Designing a minibinder for a UPF0033 domain

How can a small protein hold onto a surface that is partly greasy and partly charged? Nonpolar side chains gain from being buried, while charged ones give up water at a cost unless they find a partner. The UPF0033 domain-containing protein from Poribacteria bacterium poses this problem at a mostly helical site.

Target sequence: MRIKQEEEEESRRKTRRSRPARKPKVVKETKPVEEIVDSLDLKGVACPFNYVQAKVRLETMDIGQLLEVTIDDGEPIENVPKSLTNDGHEIVDTKKVGKHYRLTVRKGE

Starting binder, 65 residues: SPEAFLRQLRRPMKMLVRELERRGLFKSERARRRLKRSLAGILREEAPGVSGAAARRIVAELFAN

Here is the predicted structure of the unmutated complex.
């Protein structure tokens, strides 16, 4: 059965061609991940310890995941978003909740 | 002073590391090393004048029992 054998060998030689590089061609324009994976309550936490806690939690997350962070008015809302942005994360939402602010932070590179 | 700042930071940081460990948020040695490097970087940014070696020593202390 030479024909069958040749087809089987050709099948085997068509190794799993390295997966088509999924990312290089098809551009997924949508956001990669929109899941909030945790919520940090940093009310009453002074700078820079509020920023440090948010930064450390973000290091344990995957790129594109979201972290919710609640911080005080005043120095925290002035400084924490800037510091996280400087680190390469994105502040995708900021809501005032009573006397506090709730940030939604996307883990960046 | 940088030394006073670092003294104030050690307890909050150790408690944070314990909490992240309790929650299983860095289980592998690779994840642990990455977190340590990130913490050392934070210390140098927040305490200008701290050497890389000093920052790494402080971080090692935070992970010690």
């Amino acid at each position: 059965m030479r024909i069958k054998q040749e087809e089987e060998e050709e099948s085997r030689r068509k190794t799993r061609r390295s997966r088509p590089a999924r990312k290089p061609k098809v551009v997924k324009e949508t956001k990669p991940v929109e899941e909030i994976v945790d919520s940090l309550d940093l009310k009453g936490v002074a700078c820079p310890f509020n920023y440090v806690q948010a930064k450390v939690r973000l290091e344990t997350m995957d790129i594109g995941q979201l972290l919710e962070v609640t911080i005080d008015d005043g120095e925290p809302i002035e400084n924490v978003p800037k510091s996280l942005t400087n680190d390469g994360h994105e502040i995708v939402d900021t809501k005032k909740v009573g006397k506090h602010y709730r940030l939604t932070v996307r883990k960046g590179e | 002073s940088p030394e006073a700042f670092l003294r104030q930071l050690r307890r909050p940081m150790k408690m944070l590391v314990r909490e992240l460990e309790r929650r299983g948020l860095f289980k592998s040695e690779r994840a642990r090393r990455r977190l340590k490097r990130s913490l050392a970087g934070i210390l140098r940014e927040e305490a200008p004048g701290v050497s890389g070696a000093a920052a790494r020593r402080i971080v090692a202390e935070l992970f010690a029992n």

The target offers nonpolar Pro48, Phe49, Val52 and Val56 alongside charged Asp38, Lys55, Arg57 and Glu59. The binder meets them with two helices and the loop between. All structures and binding effects here come from computation, and none was measured. Every substitution is in the binder, and each mutant is compared with the current lead, initially the starting design.

1. Q: Leu35 in the second helix grazes target Val56 and Glu59, and Glu45 grazes target Tyr51 and Lys55. Do L35K and E45F together strengthen the binder's hold? A: No, predicted binding gets weaker, and the lead stays. The mutant has no reliable bound structure. Added charge near the target's valine or a lost acid near its lysine could be responsible, but the two are not separated.

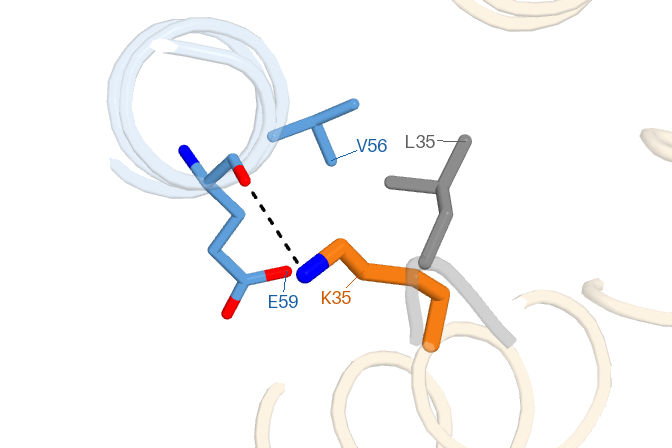
L35K near target Val56 and Glu59, with the old side chain gray, the new one orange and target residues blue. In every panel, a dashed line is a polar contact in that particular model; only those that persist from model to model count as bonds in the text.

2. Q: Ile42, also in the second helix, rests against target Val52 and Lys55. Would I42E compromise the hold? A: Yes, it is predicted to, so Ile42 stays. No convincing complex emerges. Glutamate could in principle pair with the lysine, but burying its charge against the valine probably costs more.

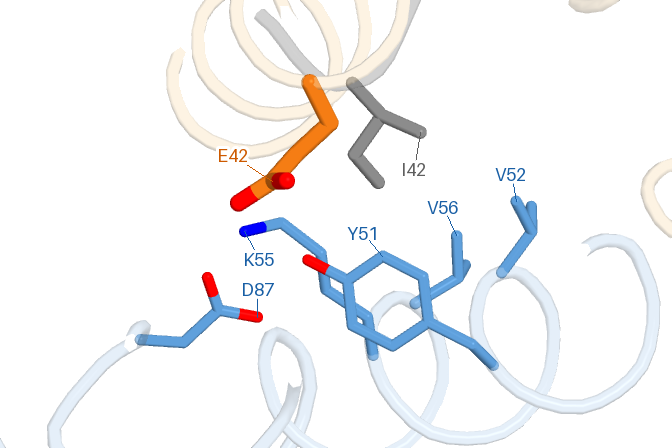
I42E laid onto the earlier pose, with target Tyr51, Val52, Lys55 and Val56.

3. Q: Leu39 in the second helix lies against target Val56. What does L39E do to affinity? A: It reduces predicted affinity and is dropped. The binder's placement becomes uncertain, plausibly because valine offers a carboxylate nothing to replace its lost water.

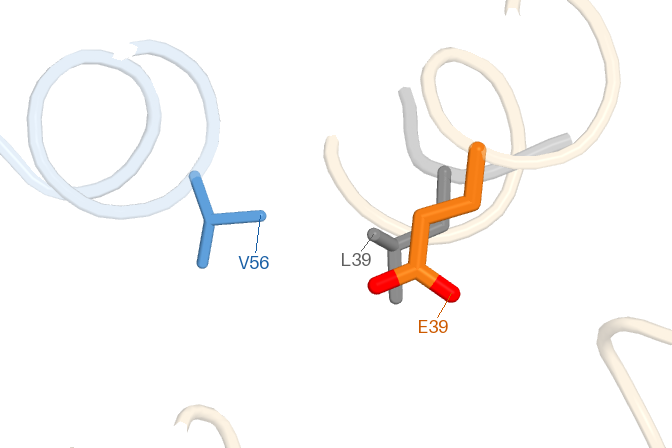
L39E beside target Val56.

4. Q: Arg34 in the second helix forms a salt bridge with target Glu59, though it also sits near the positive target Lys107. Does an R34Q mutant bind better or worse than the current lead? A: Worse; computed binding drops, and Arg34 remains. There is no dependable model of the complex. Neutral glutamine cannot form the salt bridge, which may matter in this particular design.

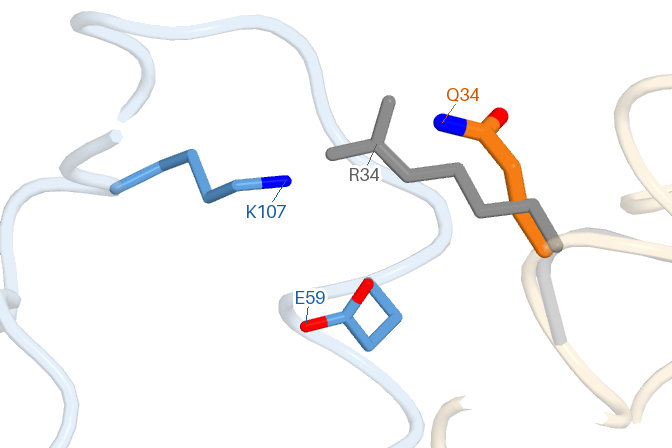
R34Q laid onto the earlier pose, with target Glu59 and Lys107.

5. Q: Leu9 in the first helix touches target Phe49. Hypothetically, would L9V make binding worse or better? A: Neither, by prediction, so the lead keeps Leu9. Valine still reaches the target's ring, suggesting that a smaller nonpolar side chain is enough here.

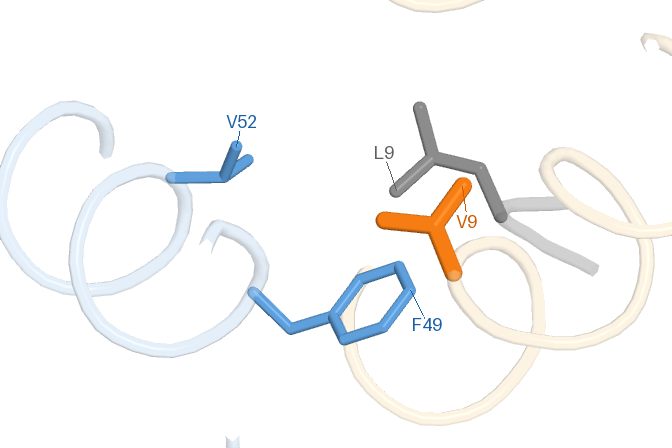
L9V with target Phe49 and Val52.

6. Q: Ser38 in the second helix sits against target Glu59. Is the S38Q mutant better, worse or the same as the current lead? A: Worse in the model, and it is set aside. The binder finds no clear position on the target. Glutamine may be too long for a space that serine fits.

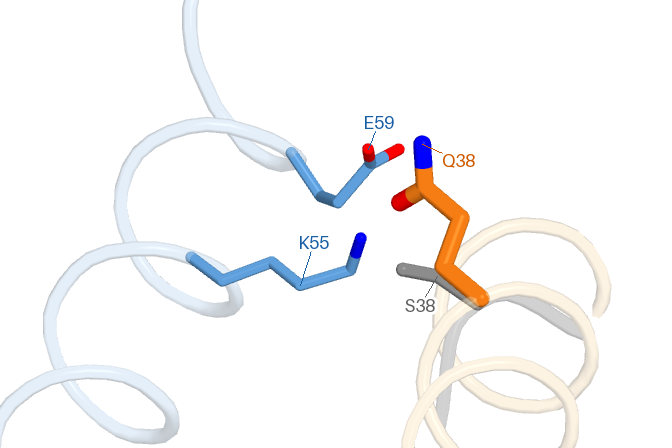
S38Q laid onto the earlier pose, with target Lys55 and Glu59.

7. Q: Arg23 in the first helix makes a salt bridge with target Asp38, close to the like charge of target Arg57. Does R23F strengthen the hold? A: No, binding is expected to weaken, so Arg23 stays. The bound arrangement is uncertain. Phenylalanine removes both the repulsion and the salt bridge, and the bridge seems to be worth more.

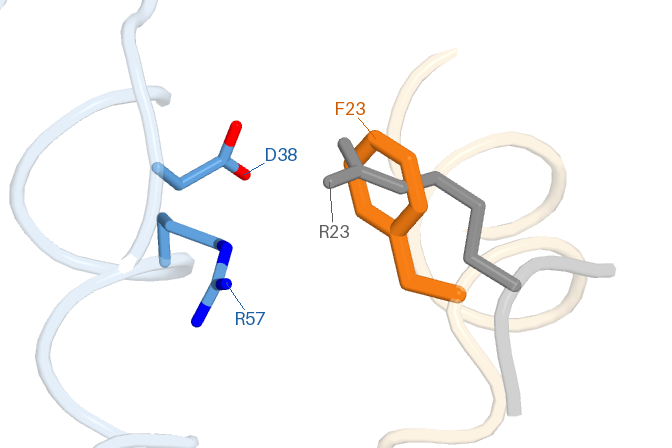
R23F laid onto the earlier pose, with target Asp38 and Arg57.

8. Q: Leu25 in the loop leans on target Arg57 and Thr60. Would L25P compromise the hold? A: Likely so, according to the prediction, and it is not kept. No trustworthy complex results. Proline has less reach and restricts the backbone, either of which might disturb the loop's fit.

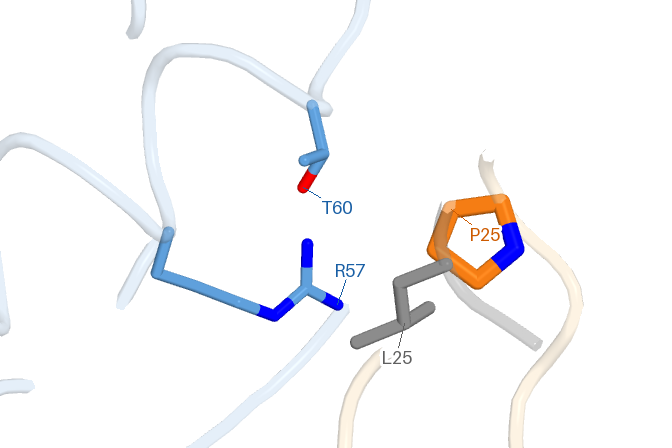
L25P with target Arg57 and Thr60.

9. Q: Return to binder Arg23, paired with target Asp38 and near target Arg57. What does R23N do to affinity? A: It lowers computed affinity, leaving the lead unchanged. Again the binder cannot be placed with confidence. An aromatic and a polar replacement both fare worse, which points to arginine's charge and reach as the useful features.

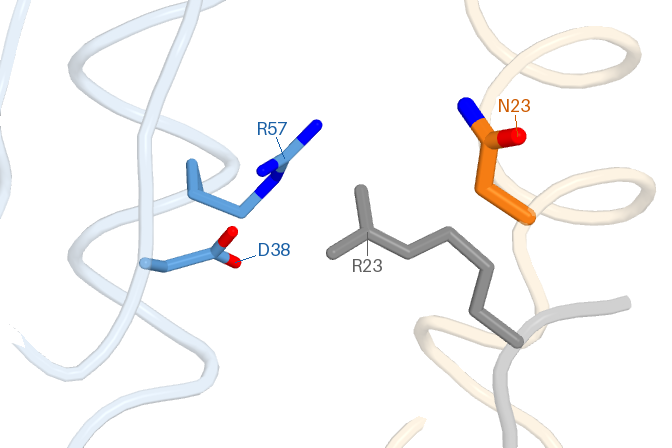
R23N with target Asp38 and Arg57.

10. Q: Binder Leu25 still lies against target Arg57 and Thr60. Does an L25Y mutant bind better or worse than the current lead? A: Worse; predicted binding falls, and Leu25 is retained. The model settles on no reliable structure. Tyrosine can stack on arginine, but its rigid ring may not fit here.

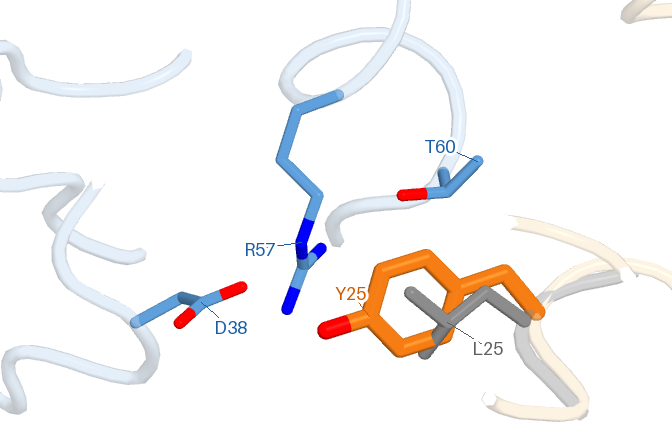
L25Y laid onto the earlier pose, with target Asp38, Arg57 and Thr60.

11. Q: Binder Leu39 covers target Val56. Would L39D make binding worse or better? A: Worse, as modelled, so Leu39 stays. No credible complex forms. Both acids lose here, consistent with a cost for burying charge against valine, and aspartate also suits helices poorly.

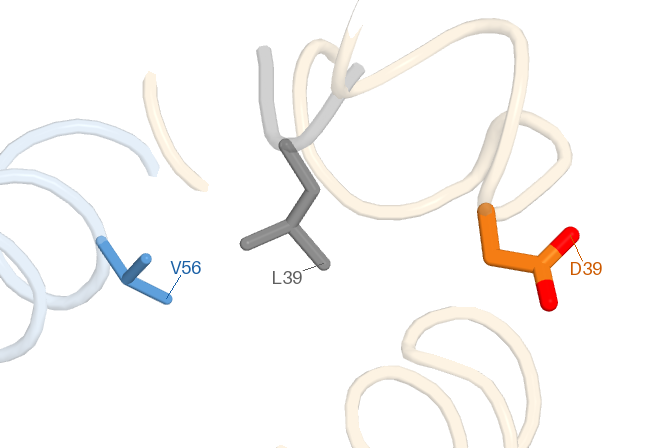
L39D laid onto the earlier pose, beside target Val56.

12. Q: Leu20 in the first helix also touches target Val56. Is the L20I mutant better, worse or the same for binding? A: Better, by prediction, and it becomes the current lead. Ile20 lies against target Arg57 and Thr60 instead, and binder Lys27 gains a salt bridge with target Asp62. Isoleucine is the same size as leucine but branches closer to the backbone, so shape probably drives the adjustment.

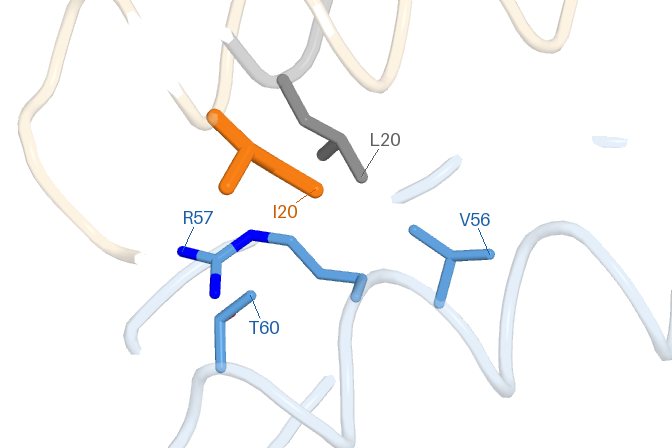
L20I with target Val56, Arg57 and Thr60.

13. Q: Pro12 in the first helix only brushes target Gln53. Does P12F strengthen the hold? A: Yes, predicted binding is far stronger, and this mutant takes the lead. Phe12 spreads across target Phe49, Val52 and Gln53. Binder Leu16, Leu25 and Ser38 pick up contacts with target Val52, Arg57 and Glu59, respectively. Binder Met13 leaves target Gln53 and Val56, and binder Ile20 leaves target Arg57. The ring likely covers nonpolar surface that proline left open, and removing a proline may also steady the helix.

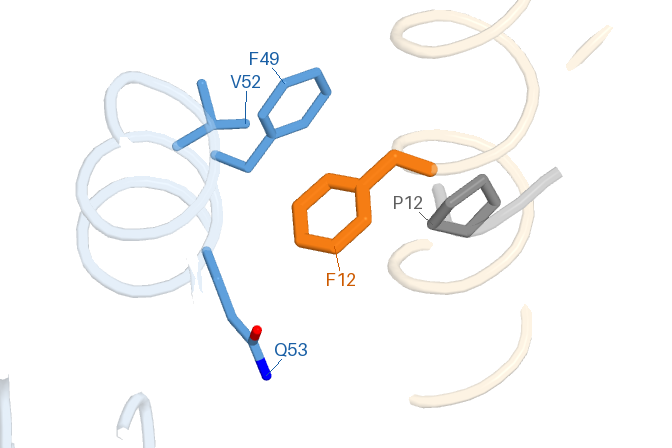
P12F with target Phe49, Val52 and Gln53, the old binder laid onto the new pose.

14. Q: Binder Leu9 touches target Phe49, and binder Leu35 now rests on target Val56 and Glu59. Would L9G with L35Q compromise the hold? A: Yes, the predicted loss is large, and neither is kept. The complex becomes uncertain. Glycine removes a side chain and loosens a helix, while glutamine puts a polar group by the target's valine. Either or both could be the cause.

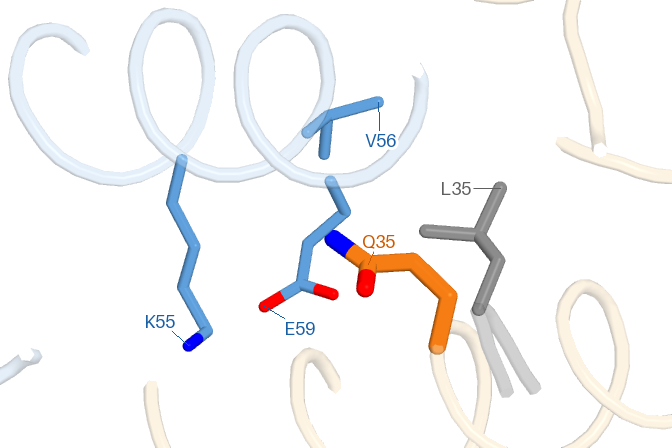
L35Q with target Lys55, Val56 and Glu59.

15. Q: Binder Phe12 covers target Phe49, Val52 and Gln53, and binder Leu25 touches target Arg57. What do F12Y and L25D together do to affinity? A: They leave predicted affinity about the same, so the lead stands. Tyr12 keeps the first two contacts and hydrogen-bonds to target Gln53, while Asp25 touches target Thr60. Binder Leu9 reaches target Pro48, binder Phe26 meets target Glu59, and binder Lys27 forms a backbone hydrogen bond with that glutamate. Binder Arg23 loses its salt bridge and moves away from target Arg57, and binder Ser38 leaves target Glu59. Gains and losses may cancel, though neither substitution can be judged alone.

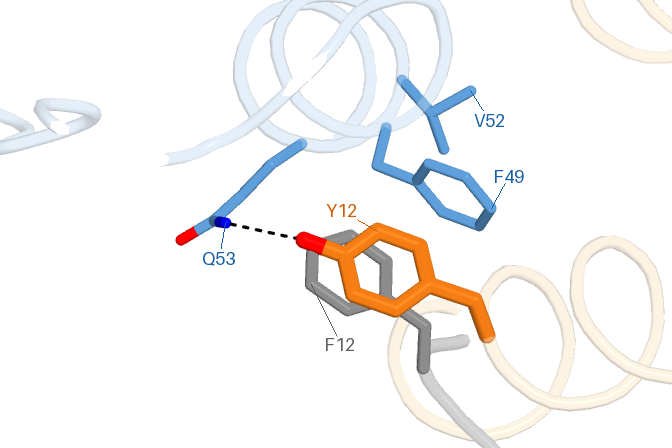
F12Y with target Phe49, Val52 and Gln53.

16. Q: Gln8 in the first helix touches target Phe49, and Glu46 in the second touches target Pro48. Does a mutant with Q8R and E46F bind better or worse than the current lead? A: Better; computed binding improves, and both carry forward. Arg8 stays against target Phe49, while Phe46 contacts target Pro48 and Tyr51. Arginine can lie along an aromatic face, and phenylalanine should suit these two rings better than an acid does, but the credit belongs to the pair.

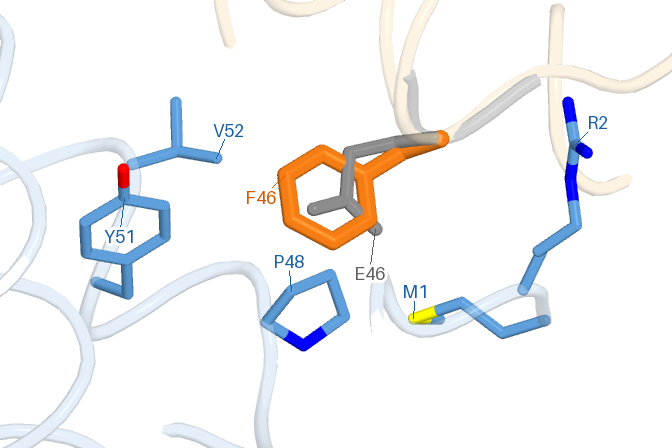
E46F with target Pro48, Tyr51 and Val52, the old binder laid onto the new pose.

17. Q: Binder Arg34, still near target Lys107, now holds target Glu59 by both a salt bridge and a hydrogen bond to its backbone. Would R34N make binding worse or better? A: Neither, in the prediction, and Arg34 stays. Asn34 only skims the glutamate. The contrast with R34Q may mean that this improved lead depends less on the bridge, although the replacements also differ.

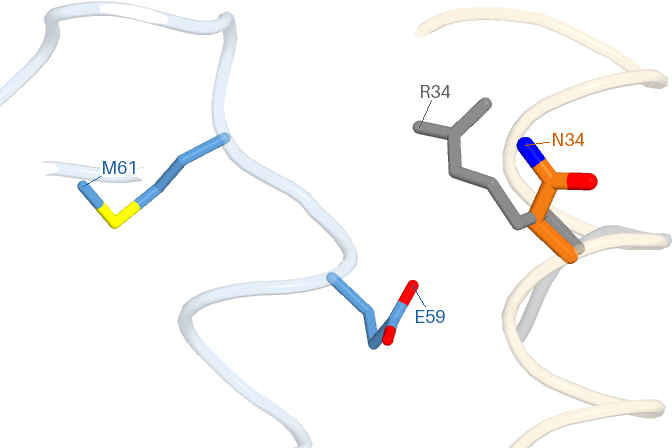
R34N with target Glu59 and Met61.

18. Q: In this lead, binder Arg23 pairs with target Asp38 and remains near target Arg57. Is R23N now better, worse or the same? A: Far worse by prediction, so it is dropped. Asn23 makes no lasting contact, and binder Leu25 loses target Arg57, although binder Arg34 settles against target Glu59. The long, charged side chain seems to anchor this end of the interface.

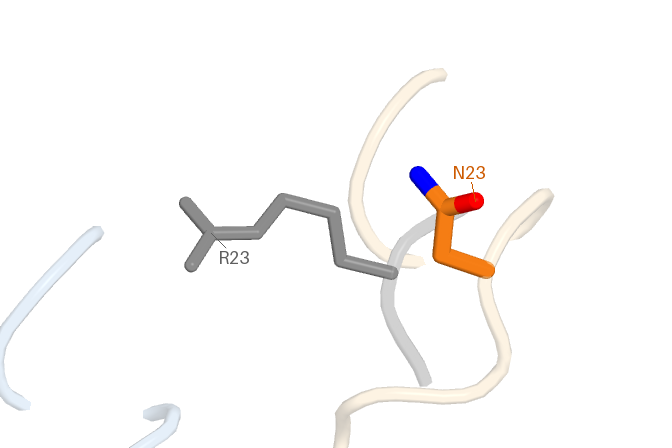
R23N with the old binder laid onto the new pose and no target residue close enough to draw.

19. Q: Binder Leu25 rests against target Arg57. Does L25Q strengthen the hold? A: No, modelled binding gets far weaker, and the lead is unchanged. Gln25 touches target Thr60 instead. Losing the arginine contact may hurt, but Asp25 makes the same shift alongside F12Y with little net effect, so contacts alone do not explain this.

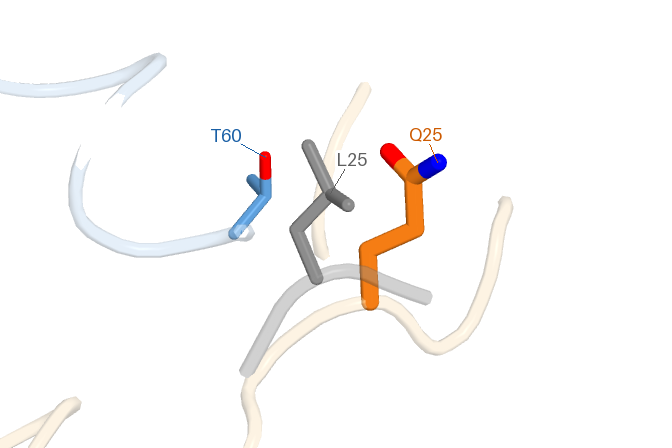
L25Q with target Thr60, the old binder laid onto the new pose.

The best design is mutant 16, which carries Q8R, P12F, L20I and E46F. It is predicted to bind far better than the start, with a confidently modelled interface.

Final sequence: SPEAFLRRLRRFMKMLVREIERRGLFKSERARRRLKRSLAGILREFAPGVSGAAARRIVAELFAN

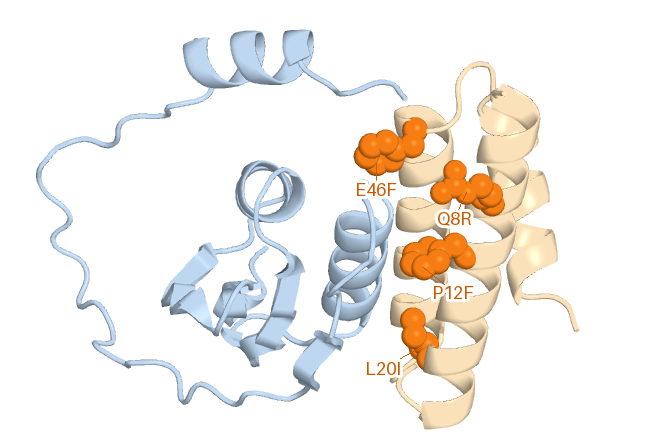
The final complex, with the target pale blue, the binder pale orange and side chains that differ from the start as orange spheres.

What does this target want? The predictions favor broad nonpolar coverage of its helical face. The clearest gain comes from an aromatic ring at binder position 12, over target Phe49, Val52 and Gln53. Binder Phe5, Leu9 and Leu16 extend that coverage, with valine tolerated at position 9. Isoleucine is preferred to leucine at binder position 20, near target Thr60, and binder Arg8 and Phe46 are favored as a pair around target Pro48, Phe49 and Tyr51.

Toward the loop, the predictions favor binder Arg23 reaching target Asp38 and binder Leu25 against target Arg57. Binder Arg34 pairs with target Glu59 but appears less essential in the final design. They argue against acids at binder positions 39 and 42, glutamine in place of the small Ser38, and proline, tyrosine or glutamine at position 25. Keeping binder Leu35 is the cautious choice, since it is only ever replaced in double mutants, both predicted to bind worse.